The target is a MarR family winged helix-turn-helix transcriptional regulator from Gordonia.

Target sequence: MDLHPTDLRALIALLDAERDAEPATPAWLGRKLGGVNSATITSVLDRLERAGLIERTSDPGDRRKVLLSVTDRARDTGREFFGTLVDDALTALDEFSSDELAVIGRFLEAMREASDRSADDQNPT

Starting minibinder: SKRVSRTEAFEFQQLAESLSVPELRKVIIQAEEKHKQAYRDGDEAGERKYVAFQIIGVRVLIKKQ

The predicted pose of the binder on its target:
Amino acid sequence: MDLHPTDLRALIALLDAERDAEPATPAWLGRKLGGVNSATITSVLDRLERAGLIERTSDPGDRRKVLLSVTDRARDTGREFFGTLVDDALTALDEFSSDELAVIGRFLEAMREASDRSADDQNPT
Amino acid sequence: SKRVSRTEAFEFQQLAESLSVPELRKVIIQAEEKHKQAYRDGDEAGERKYVAFQIIGVRVLIKKQ
């Protein structure tokens, strides 16, 4: 099943909303994606629901209000998008102190610098 | 939340993959500088955000080479 780039953006925003216990509606999602119009949001949600990635439910207090939730399949898909290594690294950042993050940042800077030197060697003047 | 936003990380990854190597280097350097500024300011959410951008940027940079 093929997902459009906008579908992935929407799914990731919904996964963030779940993690942060933030209620998500179609209108909220449209704003989150930078003002995507309602017709496009409807198409995105239809595709995500057909893929088994989201569910739409009515708010018990207002049956016209649609609430969006993610499924286990969506959580698996989100992990696969970044690759296991990147997703694990991003999750691990929550555990580090400011001083530890500074050391990590310096190491990443050194890696970028080493990559720059390797590229320059492959493309000598 | 001080947690790394996957939405922001995804947007950065898309950008990084679309850039040439020279452009990507500039964007990674900007993330390095913003991380250092966030650290000086005690901006914990910014620290995590920009280290995440460094992780993603360096990974993409290595893949392009």
């Amino acid at each position: 099943m093929d997902l459009h780039p906008t579908d992935l953006r929407a799914l990731i925003a919904l996964l963030d909303a779940e993690r942060d216990a933030e209620p998500a509606t179609p209108a909220w999602l449209g704003r989150k994606l930078g003002g995507v119009n309602s017709a496009t949001i409807t198409s995105v949600l239809d595709r995500l629901e057909r893929a088994g990635l989201i569910e739409r439910t009515s708010d018990p207090g207002d049956r016209r209000k649609v609430l969006l939730s993610v499924t286990d399949r969506a959580r698996d898909t989100g992990r696969e998008f970044f690759g296991t290594l990147v997703d694990d690294a991003l999750t691990a950042l929550d555990e580090f102190s400011s001083d530890e993050l500074a050391v990590i940042g310096r190491f990443l800077e050194a890696m970028r610098e080493a990559s720059d030197r390797s590229a320059d060697d492959q493309n000598p003047t | 939340s001080k947690r790394v936003s996957r939405t922001e990380a995804f947007e950065f990854q898309q950008l990084a993959e679309s850039l040439s190597v020279p452009e990507l280097r500039k964007v990674i350097i900007q993330a390095e500088e913003k991380h250092k500024q966030a650290y000086r300011d005690g901006d914990e959410a910014g620290e995590r955000k920009y280290v995440a951008f460094q992780i993603i940027g360096v990974r993409v940079l290595i893949k392009k080479q």

Every structure and every effect on binding described here comes from computation, not from measurement.

Problem: What happens with isoleucine in place of Arg3 and phenylalanine in place of Leu61 in the binder? Loop residue Arg3 touches the target's Arg19 and Asp94, while Leu61, on helix 3, meets its Arg112 and Ser115.

Solution: The design scores about level with the start, which remains the running best. Ile3 loses target Arg19 and Phe61 adds target Asp116, so the effects may cancel.

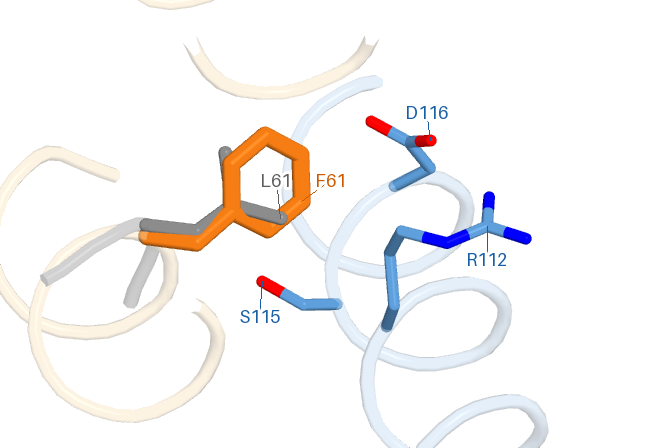
Phenylalanine (orange) in place of Leu61 (gray), with target Arg112, Ser115 and Asp116 (blue). The close-ups each come from a single predicted structure, whose polar contacts are dashed; the discussion ignores those that don't recur across predictions.

Problem: Binder Gln54, on helix 3, hydrogen-bonds to the target's Gly105 backbone and rests against its Leu108. How does methionine fare in its place?

Solution: The modelled interface improves, and this becomes the running best. Met54 lies against target Gly105, Leu108 and Glu109, a patch that apparently suits a flexible nonpolar chain better than an amide.

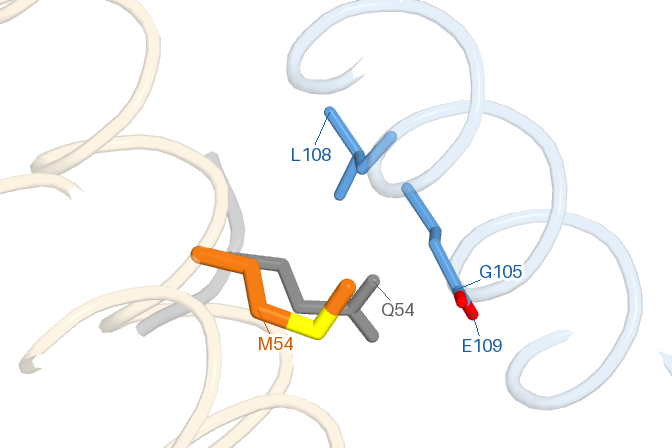
Methionine in place of Gln54, with target Gly105, Leu108 and Glu109.

Problem: What about isoleucine in place of Arg3 with aspartate in place of Gln65? Here binder Arg3 contacts target Arg19, Asp20 and Asp94, and the terminal Gln65 touches target Ser115 and Ala119.

Solution: The pair scores below the running best and is dropped. The salt bridge to target Asp20 and hydrogen bond to target Ser115 disappear, and either loss could be responsible.

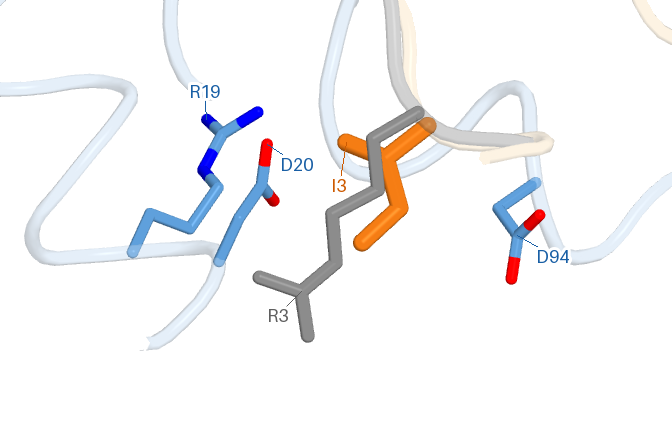
Isoleucine in place of Arg3, with target Arg19, Asp20 and Asp94.

Problem: Binder Tyr39, on helix 2, touches target Ser98, Asp99 and Ala102, and Arg59, on helix 3, meets target Val86. What follows from isoleucine in place of Tyr39 and lysine in place of Arg59?

Solution: The modelled interface holds steady, and neither mutation is kept. Lys59 still reaches Val86, while Ile39 retains only Ala102, suggesting that tyrosine's hydrogen bond to Asp99 is dispensable.

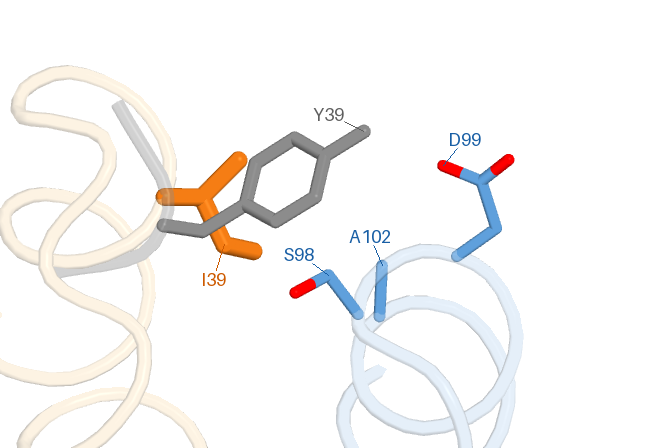
Isoleucine in place of Tyr39, with target Ser98, Asp99 and Ala102.

Problem: On binder helix 2, Arg25 forms a salt bridge with target Asp116. What does alanine do in its place?

Solution: It underperforms in silico, so Arg25 stays. Alanine only grazes the target, and the missing charge pair is the likely cost.

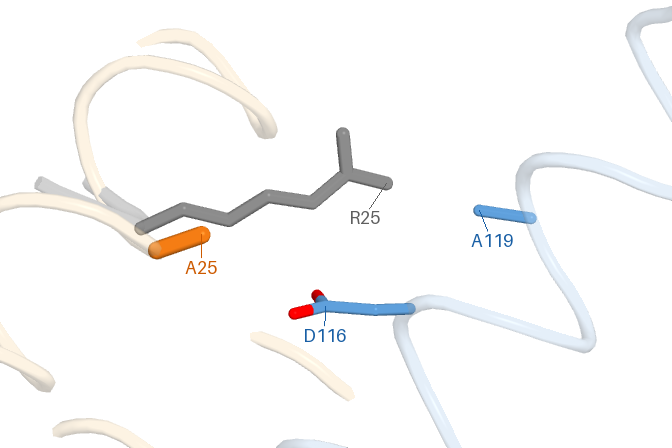
Alanine in place of Arg25, with target Asp116 and Ala119.

Problem: Phe10, on binder helix 1, nestles among target Leu8, Ile12 and Phe82. Does tyrosine in its place matter?

Solution: The design roughly ties with the running best, which stands. Tyr10 loses Leu8 but keeps Ile12 and Phe82, so its ring probably does much the same job.

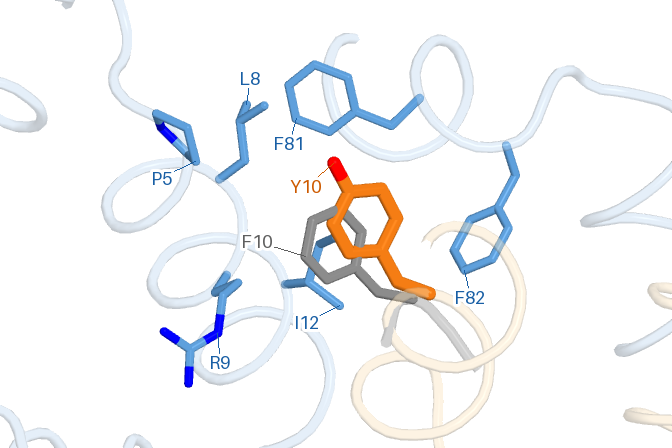
Tyrosine in place of Phe10, with target Pro5, Leu8, Arg9, Ile12, Phe81 and Phe82.

Problem: Binder Glu32, on helix 2, pairs with target Arg112 beside Glu109, and Ile55, on helix 3, touches target Leu93 and Leu108. What comes of glycine in place of Glu32 and glutamate in place of Ile55?

Solution: The design scores far below the running best and is discarded. No reliable binding arrangement emerges. Burying a charge among leucines is a plausible cause, but glycine also removes a salt bridge and may loosen its helix.

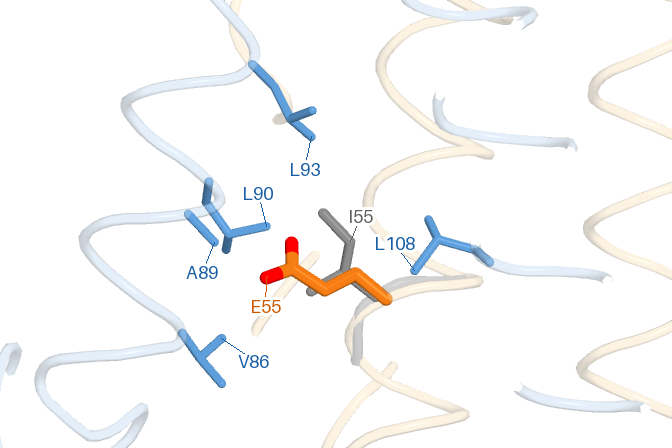
Glutamate in place of Ile55, overlaid on the earlier pose, with target Val86, Ala89, Leu90, Leu93 and Leu108.

Problem: Arg6, on binder helix 1, bridges to the target's Asp87, touches its Asp16, Phe82, Leu90 and Thr91, and sits near its positive Arg19. How does leucine fare in its place?

Solution: It outperforms the running best in silico and takes over. Leu6 keeps the backbone hydrogen bond to target Asp16 and fits against target Leu15, Arg19 and Phe82. Nonpolar packing and relief from charge repulsion may outweigh the lost polar bonds.

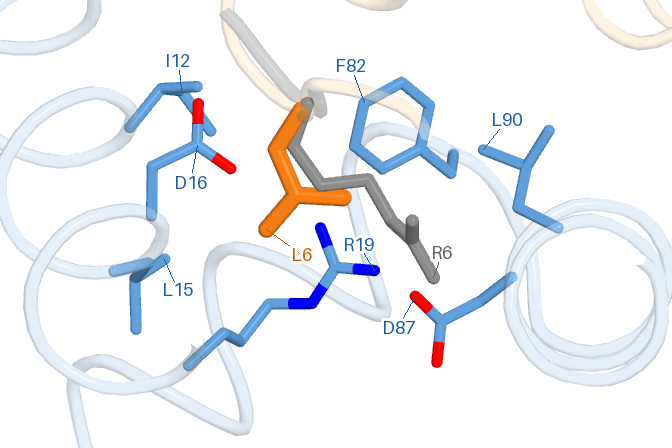
Leucine in place of Arg6, with target Ile12, Leu15, Asp16, Arg19, Phe82, Asp87 and Leu90.

Problem: Lys36, on binder helix 2, pairs with target Glu109. What changes with arginine in its place?

Solution: The modelled interface is about as good, and Lys36 stays. Arginine makes the same salt bridge, so either positive residue seems to serve.

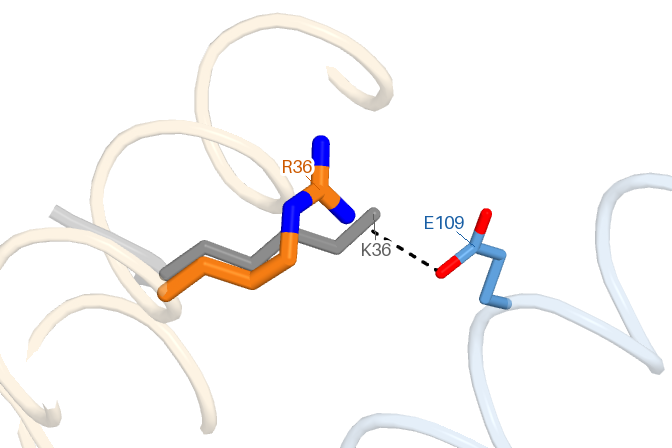
Arginine in place of Lys36, with target Glu109.

Problem: What about leucine in place of Arg48 and isoleucine in place of Gln65? Arg48, on binder helix 3, hydrogen-bonds to the target backbone at Leu93 and Phe96 and touches Leu101, while binder Gln65 bonds to target Ser115.

Solution: The pair scores on a par with the running best and is not adopted. Leu48 meets target Leu93, and Ile65 meets target Ser115 and Ala119, so packing perhaps offsets the lost hydrogen bonds.

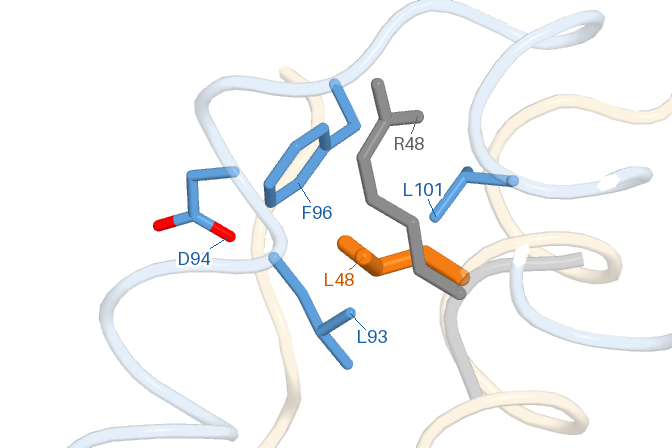
Leucine in place of Arg48, with target Leu93, Asp94, Phe96 and Leu101.

Problem: Binder Leu6 touches target Leu15, Asp16, Arg19 and Phe82. What does valine do in its place?

Solution: The modelled interface deteriorates sharply, so Leu6 remains. Valine gains target Ile12 but loses Leu15 and Arg19, and binder Glu11 loses its salt bridge to target Arg9. This site seems to need leucine's reach as well as its nonpolar character.

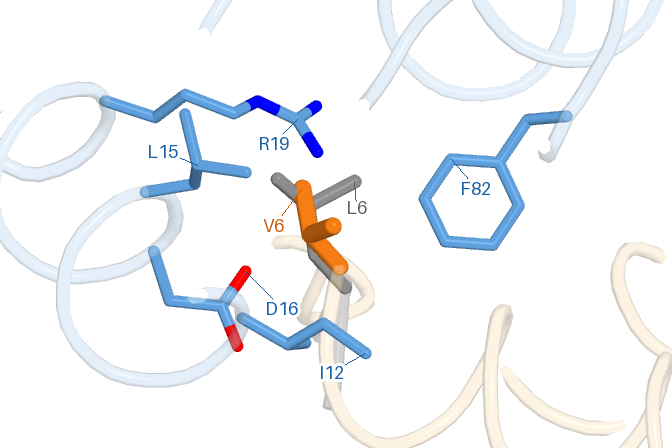
Valine in place of Leu6, with target Ile12, Leu15, Asp16, Arg19 and Phe82.

Problem: Ile28, on binder helix 2, leans on target Arg112. How does methionine compare in its place?

Solution: It performs about equally in silico, and Ile28 is retained. Methionine meets the same arginine, apparently offering nothing extra.

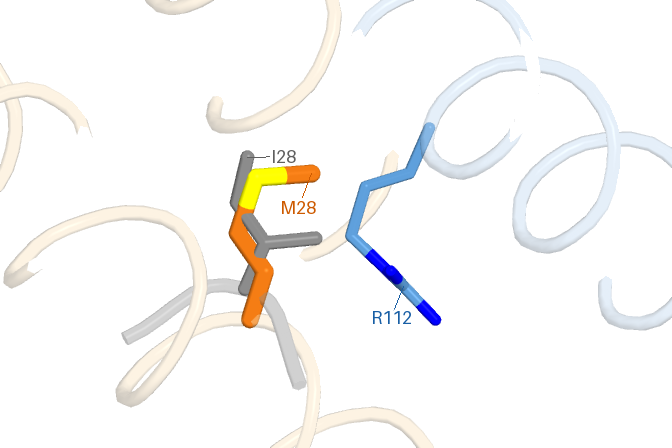
Methionine in place of Ile28, with target Arg112.

Problem: Glu11, on binder helix 1, forms a salt bridge with target Arg9. What follows from leucine in its place?

Solution: The design underperforms by a wide margin in silico and is dropped. The binder shifts, the new leucine meets the target's Leu11 and Ile12, and binder Val4 loses its backbone bond to target Arg19. The charge pair may help hold the binder in position.

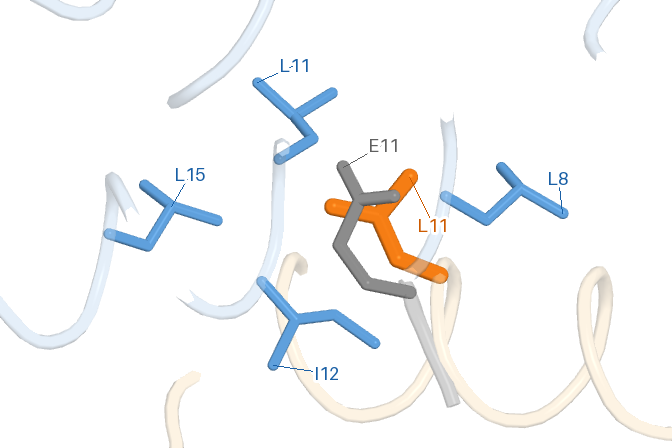
Leucine in place of Glu11, with the earlier binder overlaid on the new pose beside target Leu8, Leu11, Ile12 and Leu15.

Problem: On binder helix 2, Ile29 rests on target Arg112, and Glu32 pairs with that arginine near target Glu109. What about glutamate in place of Ile29 and glutamine in place of Glu32?

Solution: This scores below the running best, which stands. Glu29 takes over the Arg112 bridge and Gln32 hydrogen-bonds to Glu109, but binder Lys36 loses its own bridge to Glu109. That loss may contribute, though neither mutation is tested alone.

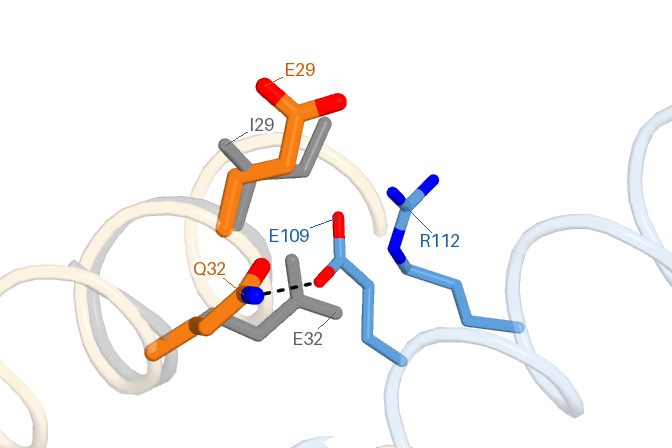
Glutamate in place of Ile29 and glutamine in place of Glu32, with target Glu109 and Arg112.

Problem: Ser1, in the binder's opening loop, just brushes target Asp20. What does tyrosine do in its place?

Solution: The modelled interface deteriorates, and Ser1 stays. Tyr1 gains a hydrogen bond to the backbone of target Asp94, so the contacts do not explain the result.

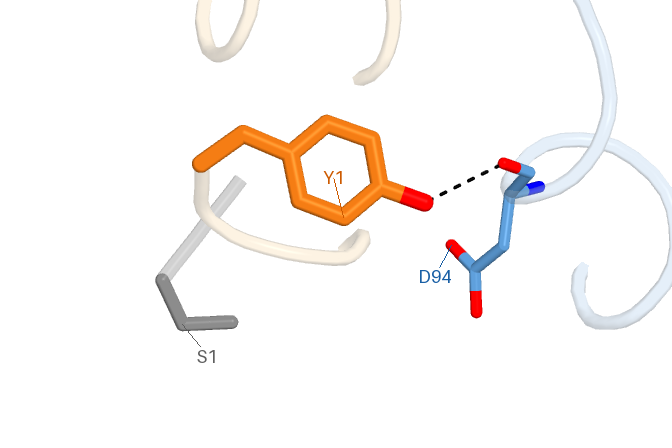
Tyrosine in place of Ser1, with the earlier binder overlaid on the new pose beside target Asp94.

Problem: Binder Glu11 pairs with target Arg9, while Ile62, on helix 3, scarcely reaches target Met111. What comes of aspartate in place of Glu11 and valine in place of Ile62?

Solution: The design scores above the running best and replaces it. Asp11 keeps the salt bridge, and Val62 has no lasting target contact. The shorter acid may position the bridge better, but neither mutation can be credited separately.

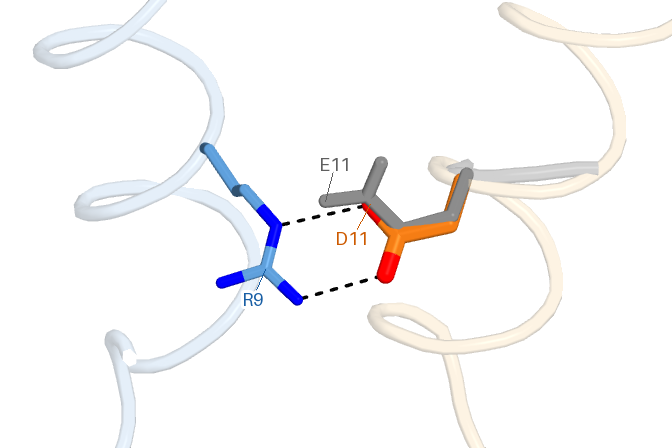
Aspartate in place of Glu11, with target Arg9.

The best design overall carries Leu6, Asp11, Met54 and Val62, and scores far above the start with a confidently predicted interface: SKRVSLTEAFDFQQLAESLSVPELRKVIIQAEEKHKQAYRDGDEAGERKYVAFMIIGVRVLVKKQ

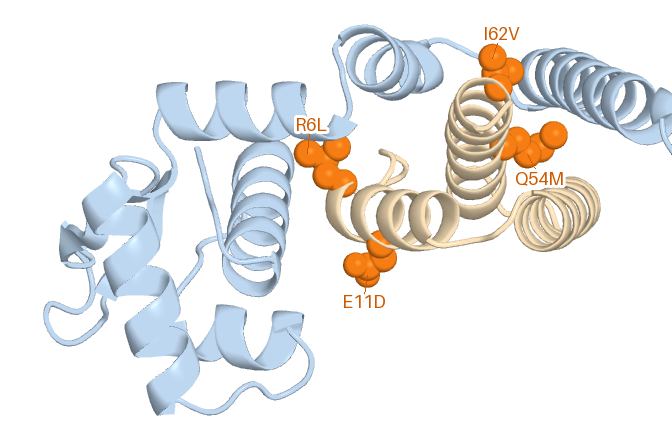
The final complex, with the target pale blue, the binder pale orange and the mutated side chains as orange spheres.

The predictions favor nonpolar packing flanked by charge pairs. They prefer leucine at binder position 6, against target Leu15 and Arg19, and methionine at 54, over target Gly105 and Leu108. The best design also keeps an aromatic ring at 10, by target Ile12 and Phe82, and isoleucine at 55, by target Leu93 and Leu108. For charges, the predictions favor an acid at 11 for target Arg9, arginine at 25 for target Asp116, and probably glutamate at 32 and a positive residue at 36 for target Arg112 and Glu109, respectively. They disfavor valine at 6, tyrosine at 1 and removing the charge at 11 or 25. Acids at 55 and 65 also look unfavorable, although that evidence comes only from paired mutations.